User: The target is a lactoylglutathione lyase-like lyase from Pseudomonadota.

Target sequence: MTSPNAVHHIAISTADMKSQIAFFTDVLGMSLTGLFWMHGVPNAWHAFLAMGDASFSFVFIPGNEEKETVMGHTHAGTGAGSSAPGTMQHIAFNVDTMEDLLNMRDRIRSRGVPVFGPLDHGLCHSIYFAGPEHLTLEVATNDCVEHPLDSEGTWIDQDVVDLAGISPEELEQFVHPADFNGQNGAVRQPEYDATKPHLGYPKEAYPIMLKMPDSEFKTRPEDREPPGLTQPK

Starting minibinder: SFDYLSDEEYQEIKEAFIEKMEELGIDTAGQPVHLYFLVYLYWAKGRGDPAEMSDEEMEEFIEKYVLPHAKEVEERRKR

Structure prediction before any mutation:
């Protein structure tokens, strides 16, 4: 089955990199593993925090310092809060056991951060707290779960399926997605359609970028090397 | 492919490209400068040797393909 097998990293905008790094290291116990200039984007920089085999990343892009948090639009504020469609409503970090969850609650509280929970959601147990810049954060575990998420419809409510406008045929396809069948060489780039979701590059340049073959994105060693070796500006 | 450029040629063209962006009034802070440069090299290859492109040809690319996005980024920064 061709599909993603894990989160590699998640990137969040920040205007206060030091506060975010301090919180994620001191309060959450994630180690700083990268802090460097973003290659190819002058005056932009980012941090990487270890989260198991994944990373949690903070990105500063010039202009971030002029943006405002708008509760109910840019931020949900709680796991039940409203926010603009397509934004990240909250983030739930994983721990393996109920004991780990309670230890995380104690760790977070010991750093002066109030923690709500644990709550038993049936499919997981969760604790909730706020991070810097009003991040809505959660830690959850699948431990001590009587009814886990499954492929058997245990957590599929037919009333909600109907509300979402999902047919029985569509539901079957969503639960059991088809495999990828393009096995004879690379698939050609689909025709560009500016009326569909697309990356926010310029209207004139983006179609050119989509036509560029892989060889045109080959970077030089200085674009790939860690800081302090070769870092052209 | 820009592999046919020496590392020295690549850096010289890249520096000239960035300087030209700035001469045309683009604030490069927060702009995807490296992607613009890769697209420029690809565009230039379709017209000849990227190492031999004139300042006028480089300006043509930047004005057509870079400047509209750079202005959008600057305007979004103000909102």
């Amino acid at each position: 089955m061709t599909s993603p097998n894990a989160v590699h990293h998640i990137a969040i905008s920040t205007a206060d990199m030091k506060s975010q790094i301090a919180f994620f290291t001191d309060v959450l116990g994630m180690s700083l593993t990268g802090l460097f200039w973003m290659h190819g984007v002058p005056n932009a920089w980012h941090a990487f925090l270890a989260m198991g085999d994944a990373s949690f990343s903070f990105v500063f892009i010039p202009g971030n310092e002029e943006k405002e948090t708008v509760m109910g639009h840019t931020h949900a504020g709680t796991g039940a809060g409203s926010s603009a469609p397509g934004t990240m409503q909250h983030i739930a970090f994983n721990v393996d056991t109920m004991e780990d969850l309670l230890n995380m609650r104690d760790r977070i509280r010991s750093r002066g951060v109030p923690v709500f929970g644990p709550l038993d959601h049936g499919l997981c147990h969760s604790i909730y707290f706020a991070g810097p810049e009003h991040l809505t954060l959660e830690v959850a575990t699948n431990d001590c779960v009587e009814h886990p998420l499954d492929s058997e419809g245990t957590w599929i409510d037919q009333d909600v399926v109907d509300l979402a406008g999902i047919s029985p045929e569509e539901l079957e396809q969503f639960v059991h997605p088809a495999d990828f069948n393009g096995q004879n060489g690379a698939v050609r780039q689909p025709e560009y359609d500016a009326t569909k979701p697309h990356l926010g590059y310029p209207k004139e340049a983006y179609p050119i970028m989509l036509k560029m073959p892989d060889s045109e994105f080959k970077t030089r060693p200085e674009d790939r090397e860690p800081p302090g070796l070769t870092q052209p500006k | 492919s820009f592999d046919y450029l020496s590392d020295e040629e690549y850096q010289e063209i890249k520096e000239a490209f960035i300087e030209k962006m700035e001469e045309l009034g683009i604030d490069t802070a927060g702009q995807p400068v490296h992607l613009y440069f890769l697209v420029y090299l690809y565009w230039a290859k379709g017209r000849g040797d990227p190492a031999e492109m004139s300042d006028e040809e480089m300006e043509e690319f930047i004005e057509k393909y870079v400047l509209p996005h750079a202005k959008e980024v600057e305007e979004r920064r103000k909102r």

Advisor: All structures and binding effects discussed here are computed, not measured at the bench.

User: Binder R77, in helix 3, rests against target G63. How does R77K change affinity?

Advisor: It probably leaves it unchanged, so the starting design remains the current lead. Lysine only grazes target P62, G63 and E66. Keeping a flexible, positive side chain likely disturbs little.

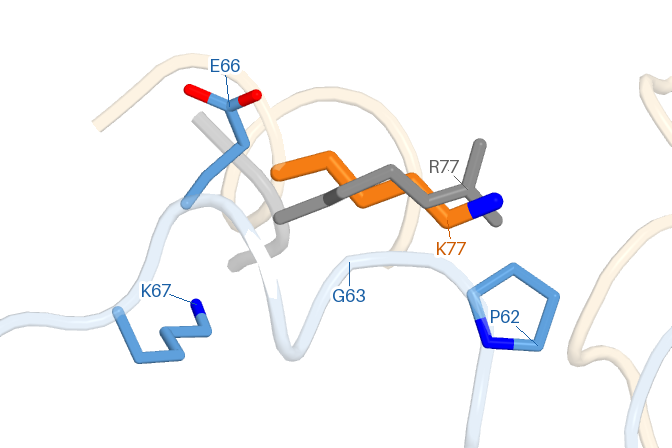
R77K, with the old side chain gray, the new one orange, and target P62, G63, E66 and K67 blue. Dashes in these pictures mark polar contacts in a single prediction; the text follows the consensus of the predictions, so the two can differ.

User: Binder V39, in helix 2, nestles against target I208, M209 and M212. What's the verdict on V39K?

Advisor: Unfavourable, with weaker predicted binding. The mutant cannot be placed reliably on the target, plausibly because burying a charge in this hydrophobic patch is costly.

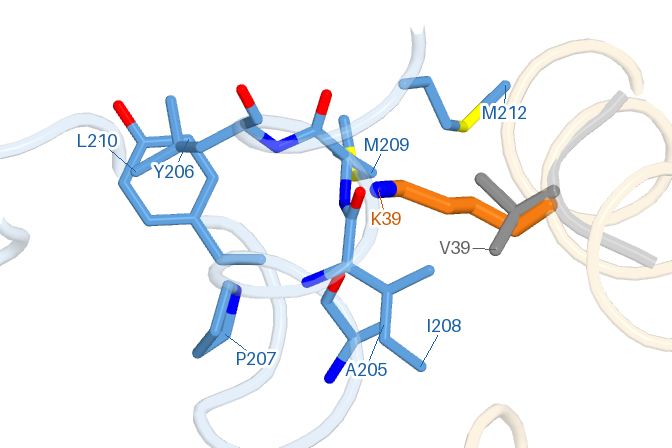
V39K, overlaid on the earlier pose beside target I208, M209 and M212.

User: In the binder's loops, S1 and G30 make backbone hydrogen bonds to target E216 and P42, respectively. Could S1Y with G30S give a tighter hold?

Advisor: No, a looser hold is predicted, and the binding geometry is uncertain. The loop may need glycine's flexibility, or tyrosine may crowd the terminus, but the two effects can't be separated.

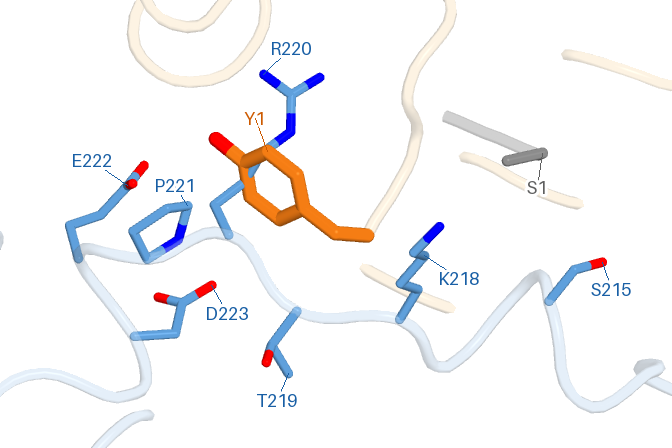
S1Y, overlaid on the earlier pose near target S215, K218 and R220.

User: Binder Y65, in helix 3, lies against target E204, A205 and I208, while binder R77 meets target G63. Should Y65W with R77W go into the affinity-maturation round?

Advisor: No; the pair is predicted to undermine binding. No dependable pose emerges. Tryptophan's bulk may fit poorly at either site.

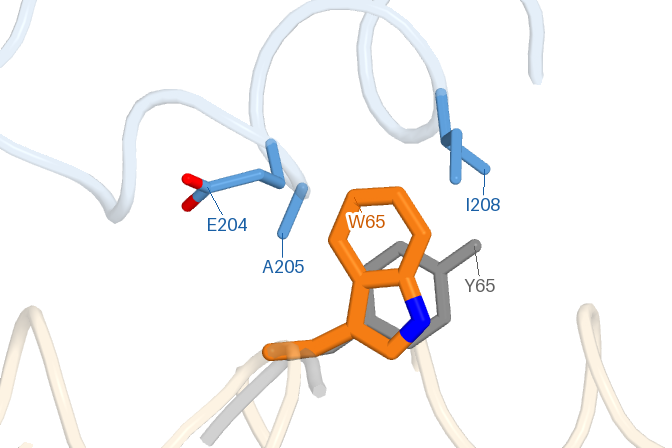
Y65W beside target E204, A205 and I208.

User: Binder loop residue F2 touches target E216 and K218 and has a backbone hydrogen bond to R220. Binder H34, in helix 2, touches and hydrogen-bonds to target G40 and D223. Would F2H with H34D be considered affinity-maturing?

Advisor: Yes, predicted affinity rises, and this mutant becomes the current lead. H2 hydrogen-bonds to the backbone of target K218. D34 keeps the backbone bond to target G40 but sits near the like-charged D223, which loses its salt bridge to binder K14. Meanwhile, a repulsion between binder D7 and target E222 disappears. The gains may outweigh the costs, though neither mutation can be credited alone.

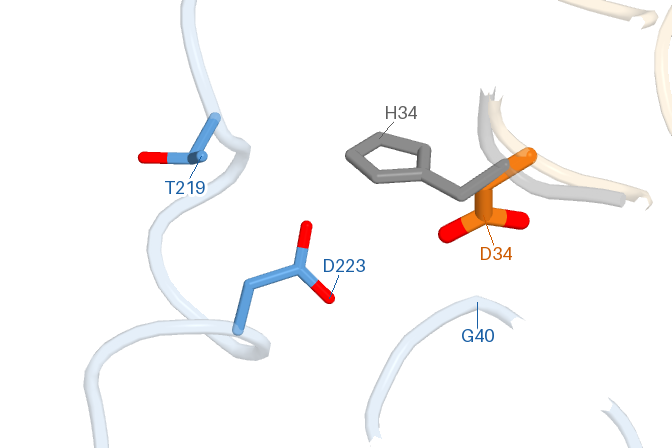
H34D beside target G40, T219 and D223.

User: Binder loop residue A29 contacts target N43 and P62, and binder Y65 contacts target E204, A205 and I208. How does A29I with Y65H change affinity?

Advisor: It probably lowers it sharply. The mutant's placement is unclear. Isoleucine could crowd the loop, or the smaller, more polar histidine could cover the target less well.

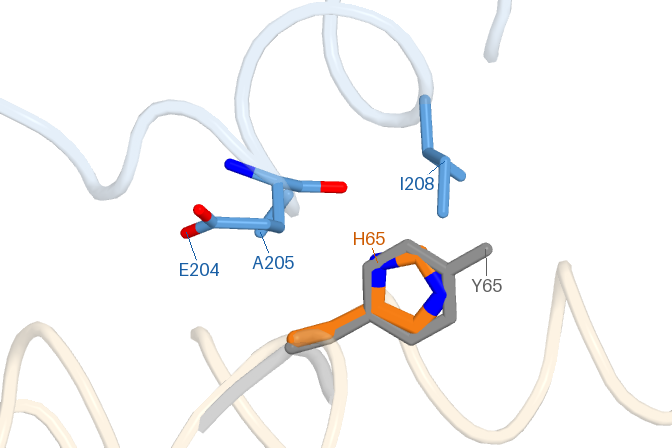
Y65H beside target E204, A205 and I208.

User: Binder A16, in helix 1, has no lasting target contact. What's the verdict on A16G?

Advisor: Favourable: predicted binding improves, and A16G joins the current lead. Glycine makes no lasting contact either, and it usually destabilises helices, so the gain is unexplained.

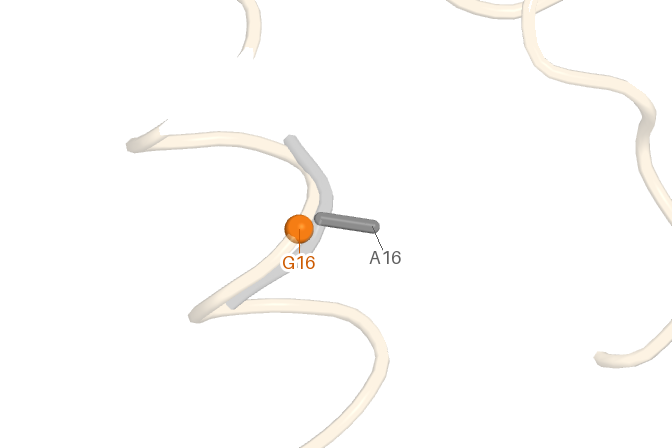
A16G, with no target residue close enough to draw.

User: Binder L35, in helix 2, sits against target Y201 and M209. Could L35F give a tighter hold?

Advisor: No, the modelled hold is far looser. Phenylalanine keeps those partners and adds target P202 and A205. However, binder S1 loses target S215 and E216, and binder H2 no longer rests on target R220. The larger ring may shift the binder enough to loosen its N-terminus.

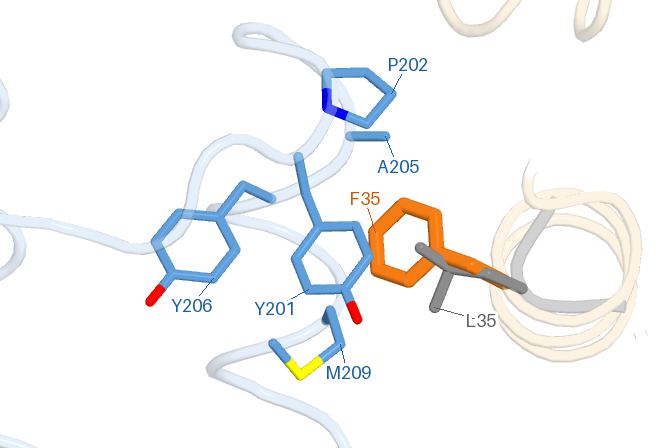
L35F among target Y201, P202, A205 and M209.

User: Binder Y10, in helix 1, leans on target R220, and binder K45, in helix 2, forms a salt bridge with target E216. Should Y10M with K45R go into the maturation round?

Advisor: No; the pair is expected to undermine binding badly. Both interactions survive, and binder D7 reaches target P221, but binder S1 loses target S215 and E216, and H2 its bond to target K218. Altered side-chain shapes may displace that end of the chain.

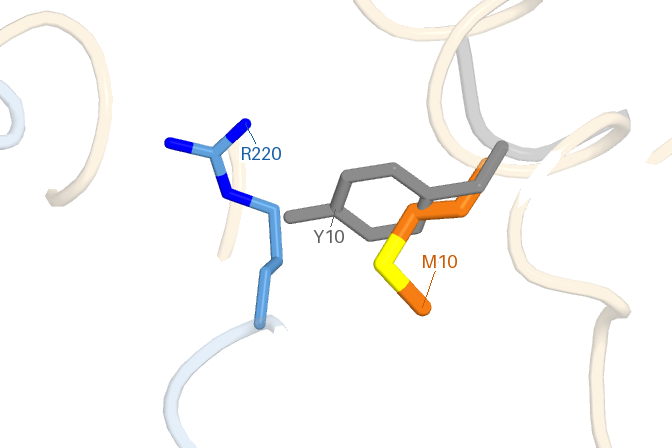
Y10M beside target R220.

User: Binder loop residue S6 brushes target R220, and binder H69, in helix 3, rests on target P202. Would S6Y with H69D count as affinity-maturing?

Advisor: No, it severely erodes predicted affinity. Y6 finds no stable partner, while D69 stays on target P202. Binder K14 approaches the like-charged target R220, and the same S1 and H2 contacts disappear. These indirect changes may account for the drop.

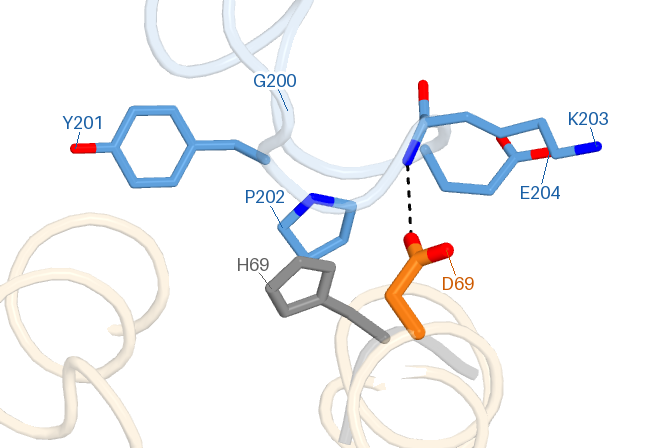
H69D near target Y201, P202 and E204.

User: Binder Y42, in helix 2, covers target I208, M212, P213 and E216, and binder Y10 meets target R220. How does Y10W with Y42H change affinity?

Advisor: It probably lowers it greatly. W10 still meets target R220. H42 hydrogen-bonds to target E216 but loses P213, and those S1 and H2 contacts vanish again. A new polar bond may not repay the lost packing, though either mutation could be responsible.

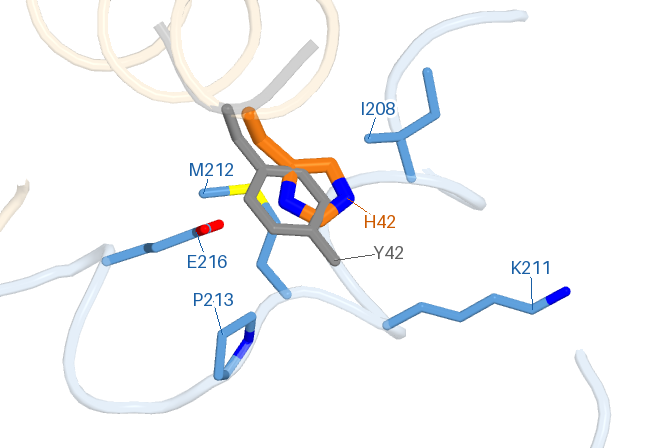
Y42H beside target I208, M212, P213 and E216.

User: Binder R76, in helix 3, has a backbone hydrogen bond to target K67. What's the verdict on R76I?

Advisor: Unfavourable, with weaker computed binding. The bond persists, and binder V39 gains contact with target M212, so the contacts don't explain the decline.

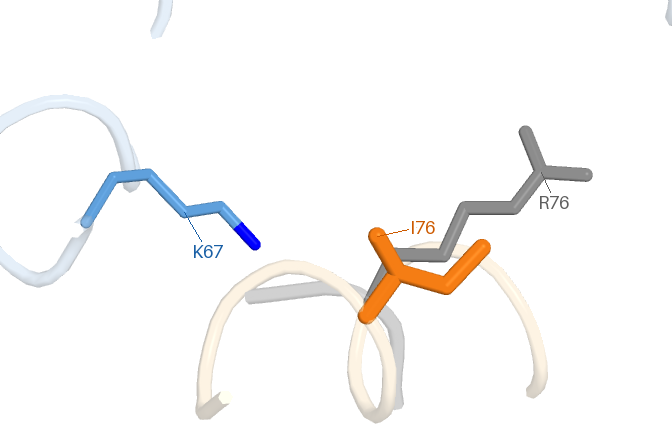
R76I beside target K67.

User: Binder D7, in helix 1, forms a salt bridge with target R220. Could D7E give a tighter hold?

Advisor: No, the predicted hold stays similar, and the current lead keeps D7. Glutamate preserves the bridge, which likely matters most here, although its negative charge comes near target E222.

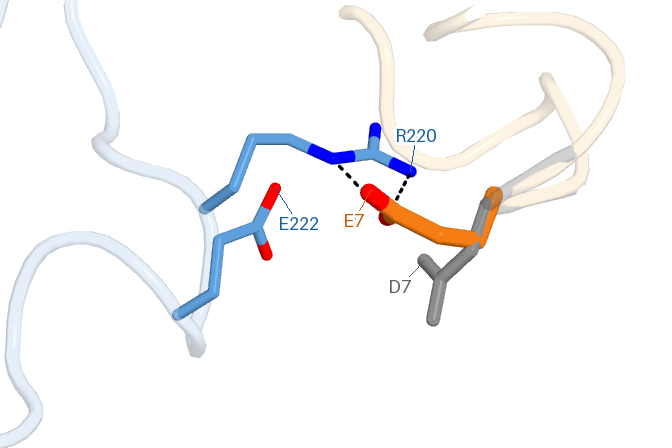
D7E beside target R220 and E222.

User: Binder D34 bonds to the backbone of target G40, near D223, and binder Y65 lies on target E204, A205 and I208. Should D34I with Y65F go into the maturation round?

Advisor: No; in the predictions it undermines binding. I34 keeps the backbone bond and touches target D223, while F65 retains tyrosine's partners. Binder K14 regains its bridge to target D223, and binder L38 and V39 pick up target F217 and M212, respectively, but binder P68 leaves target E204. With contacts mostly gained, the cause is unclear.

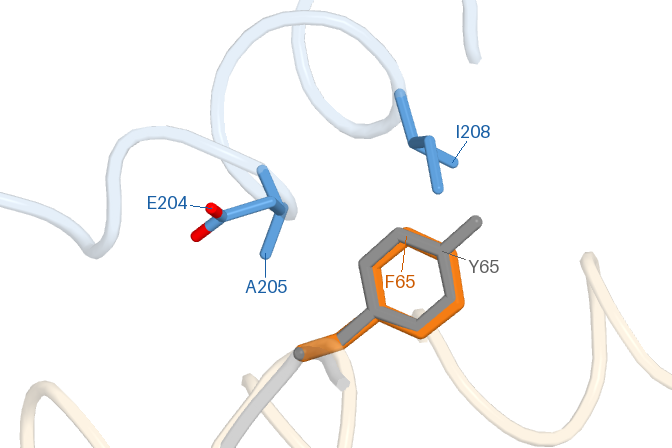
Y65F beside target E204, A205 and I208.

User: Binder V66, in helix 3, has no persistent target contact. Would V66L be considered affinity-maturing?

Advisor: Yes, predicted affinity rises greatly, and V66L enters the current lead. Leucine only skims target P202, but binder L35 and L38 now press against target F217, and binder H2 against target K218. Binder R76 loses its bond to target K67. Leucine may adjust how the helices pack, seating helix 2 better.

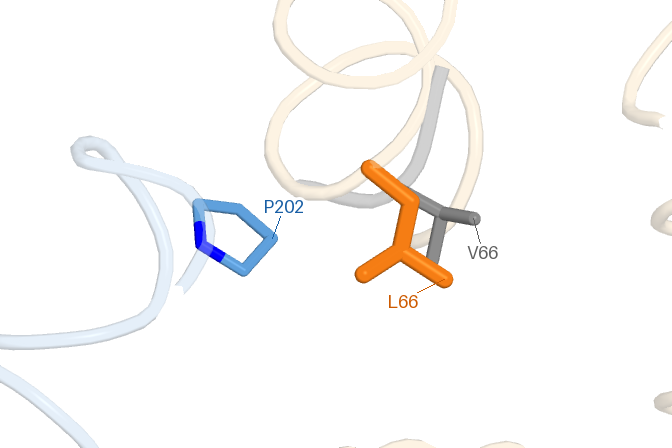
V66L beside target P202.

User: Which design is best overall?

Advisor: The one carrying F2H, A16G, H34D and V66L. It is predicted to bind far better than the start, with a confidently modelled interface.

Its sequence: SHDYLSDEEYQEIKEGFIEKMEELGIDTAGQPVDLYFLVYLYWAKGRGDPAEMSDEEMEEFIEKYLLPHAKEVEERRKR

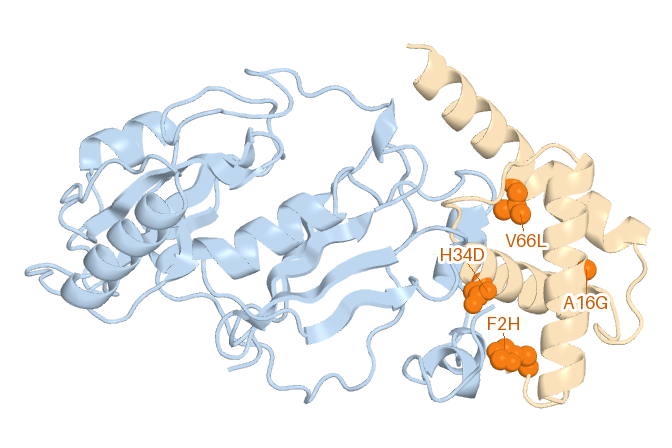
The final complex, with the target pale blue, the binder pale orange and the side chains that differ from the start as orange spheres.

User: What does this target want from a binder?

Advisor: The predictions favour a hydrophobic face on helix 2. Binder L35, L38 and V39 supply aliphatic side chains for target Y201, I208, M209, M212 and F217. Around them, the rings of binder Y36 and H69 cover target P202, and binder Y42 and Y65 meet target I208. Leucine is preferred to valine at binder position 66, and glycine to alanine at 16, despite little or no direct contact.

They also favour polar anchors. Binder G30, V33 and D34 pair backbones with target P42 and G40. Acidic binder D3 and D7 bridge to target K218 and R220, and basic binder K45 to target E216. Binder S1 and H2 hydrogen-bond along that same stretch, with H2 favoured as a pair with D34.

The predictions argue against lysine at binder position 39, phenylalanine at 35 and isoleucine at 76. Replacing binder Y10, Y42 or Y65 also looks risky, though that evidence comes only from paired mutations. Several of the largest predicted losses coincide with lost contacts at the binder's N-terminus, so any local gain needs weighing against the whole interface.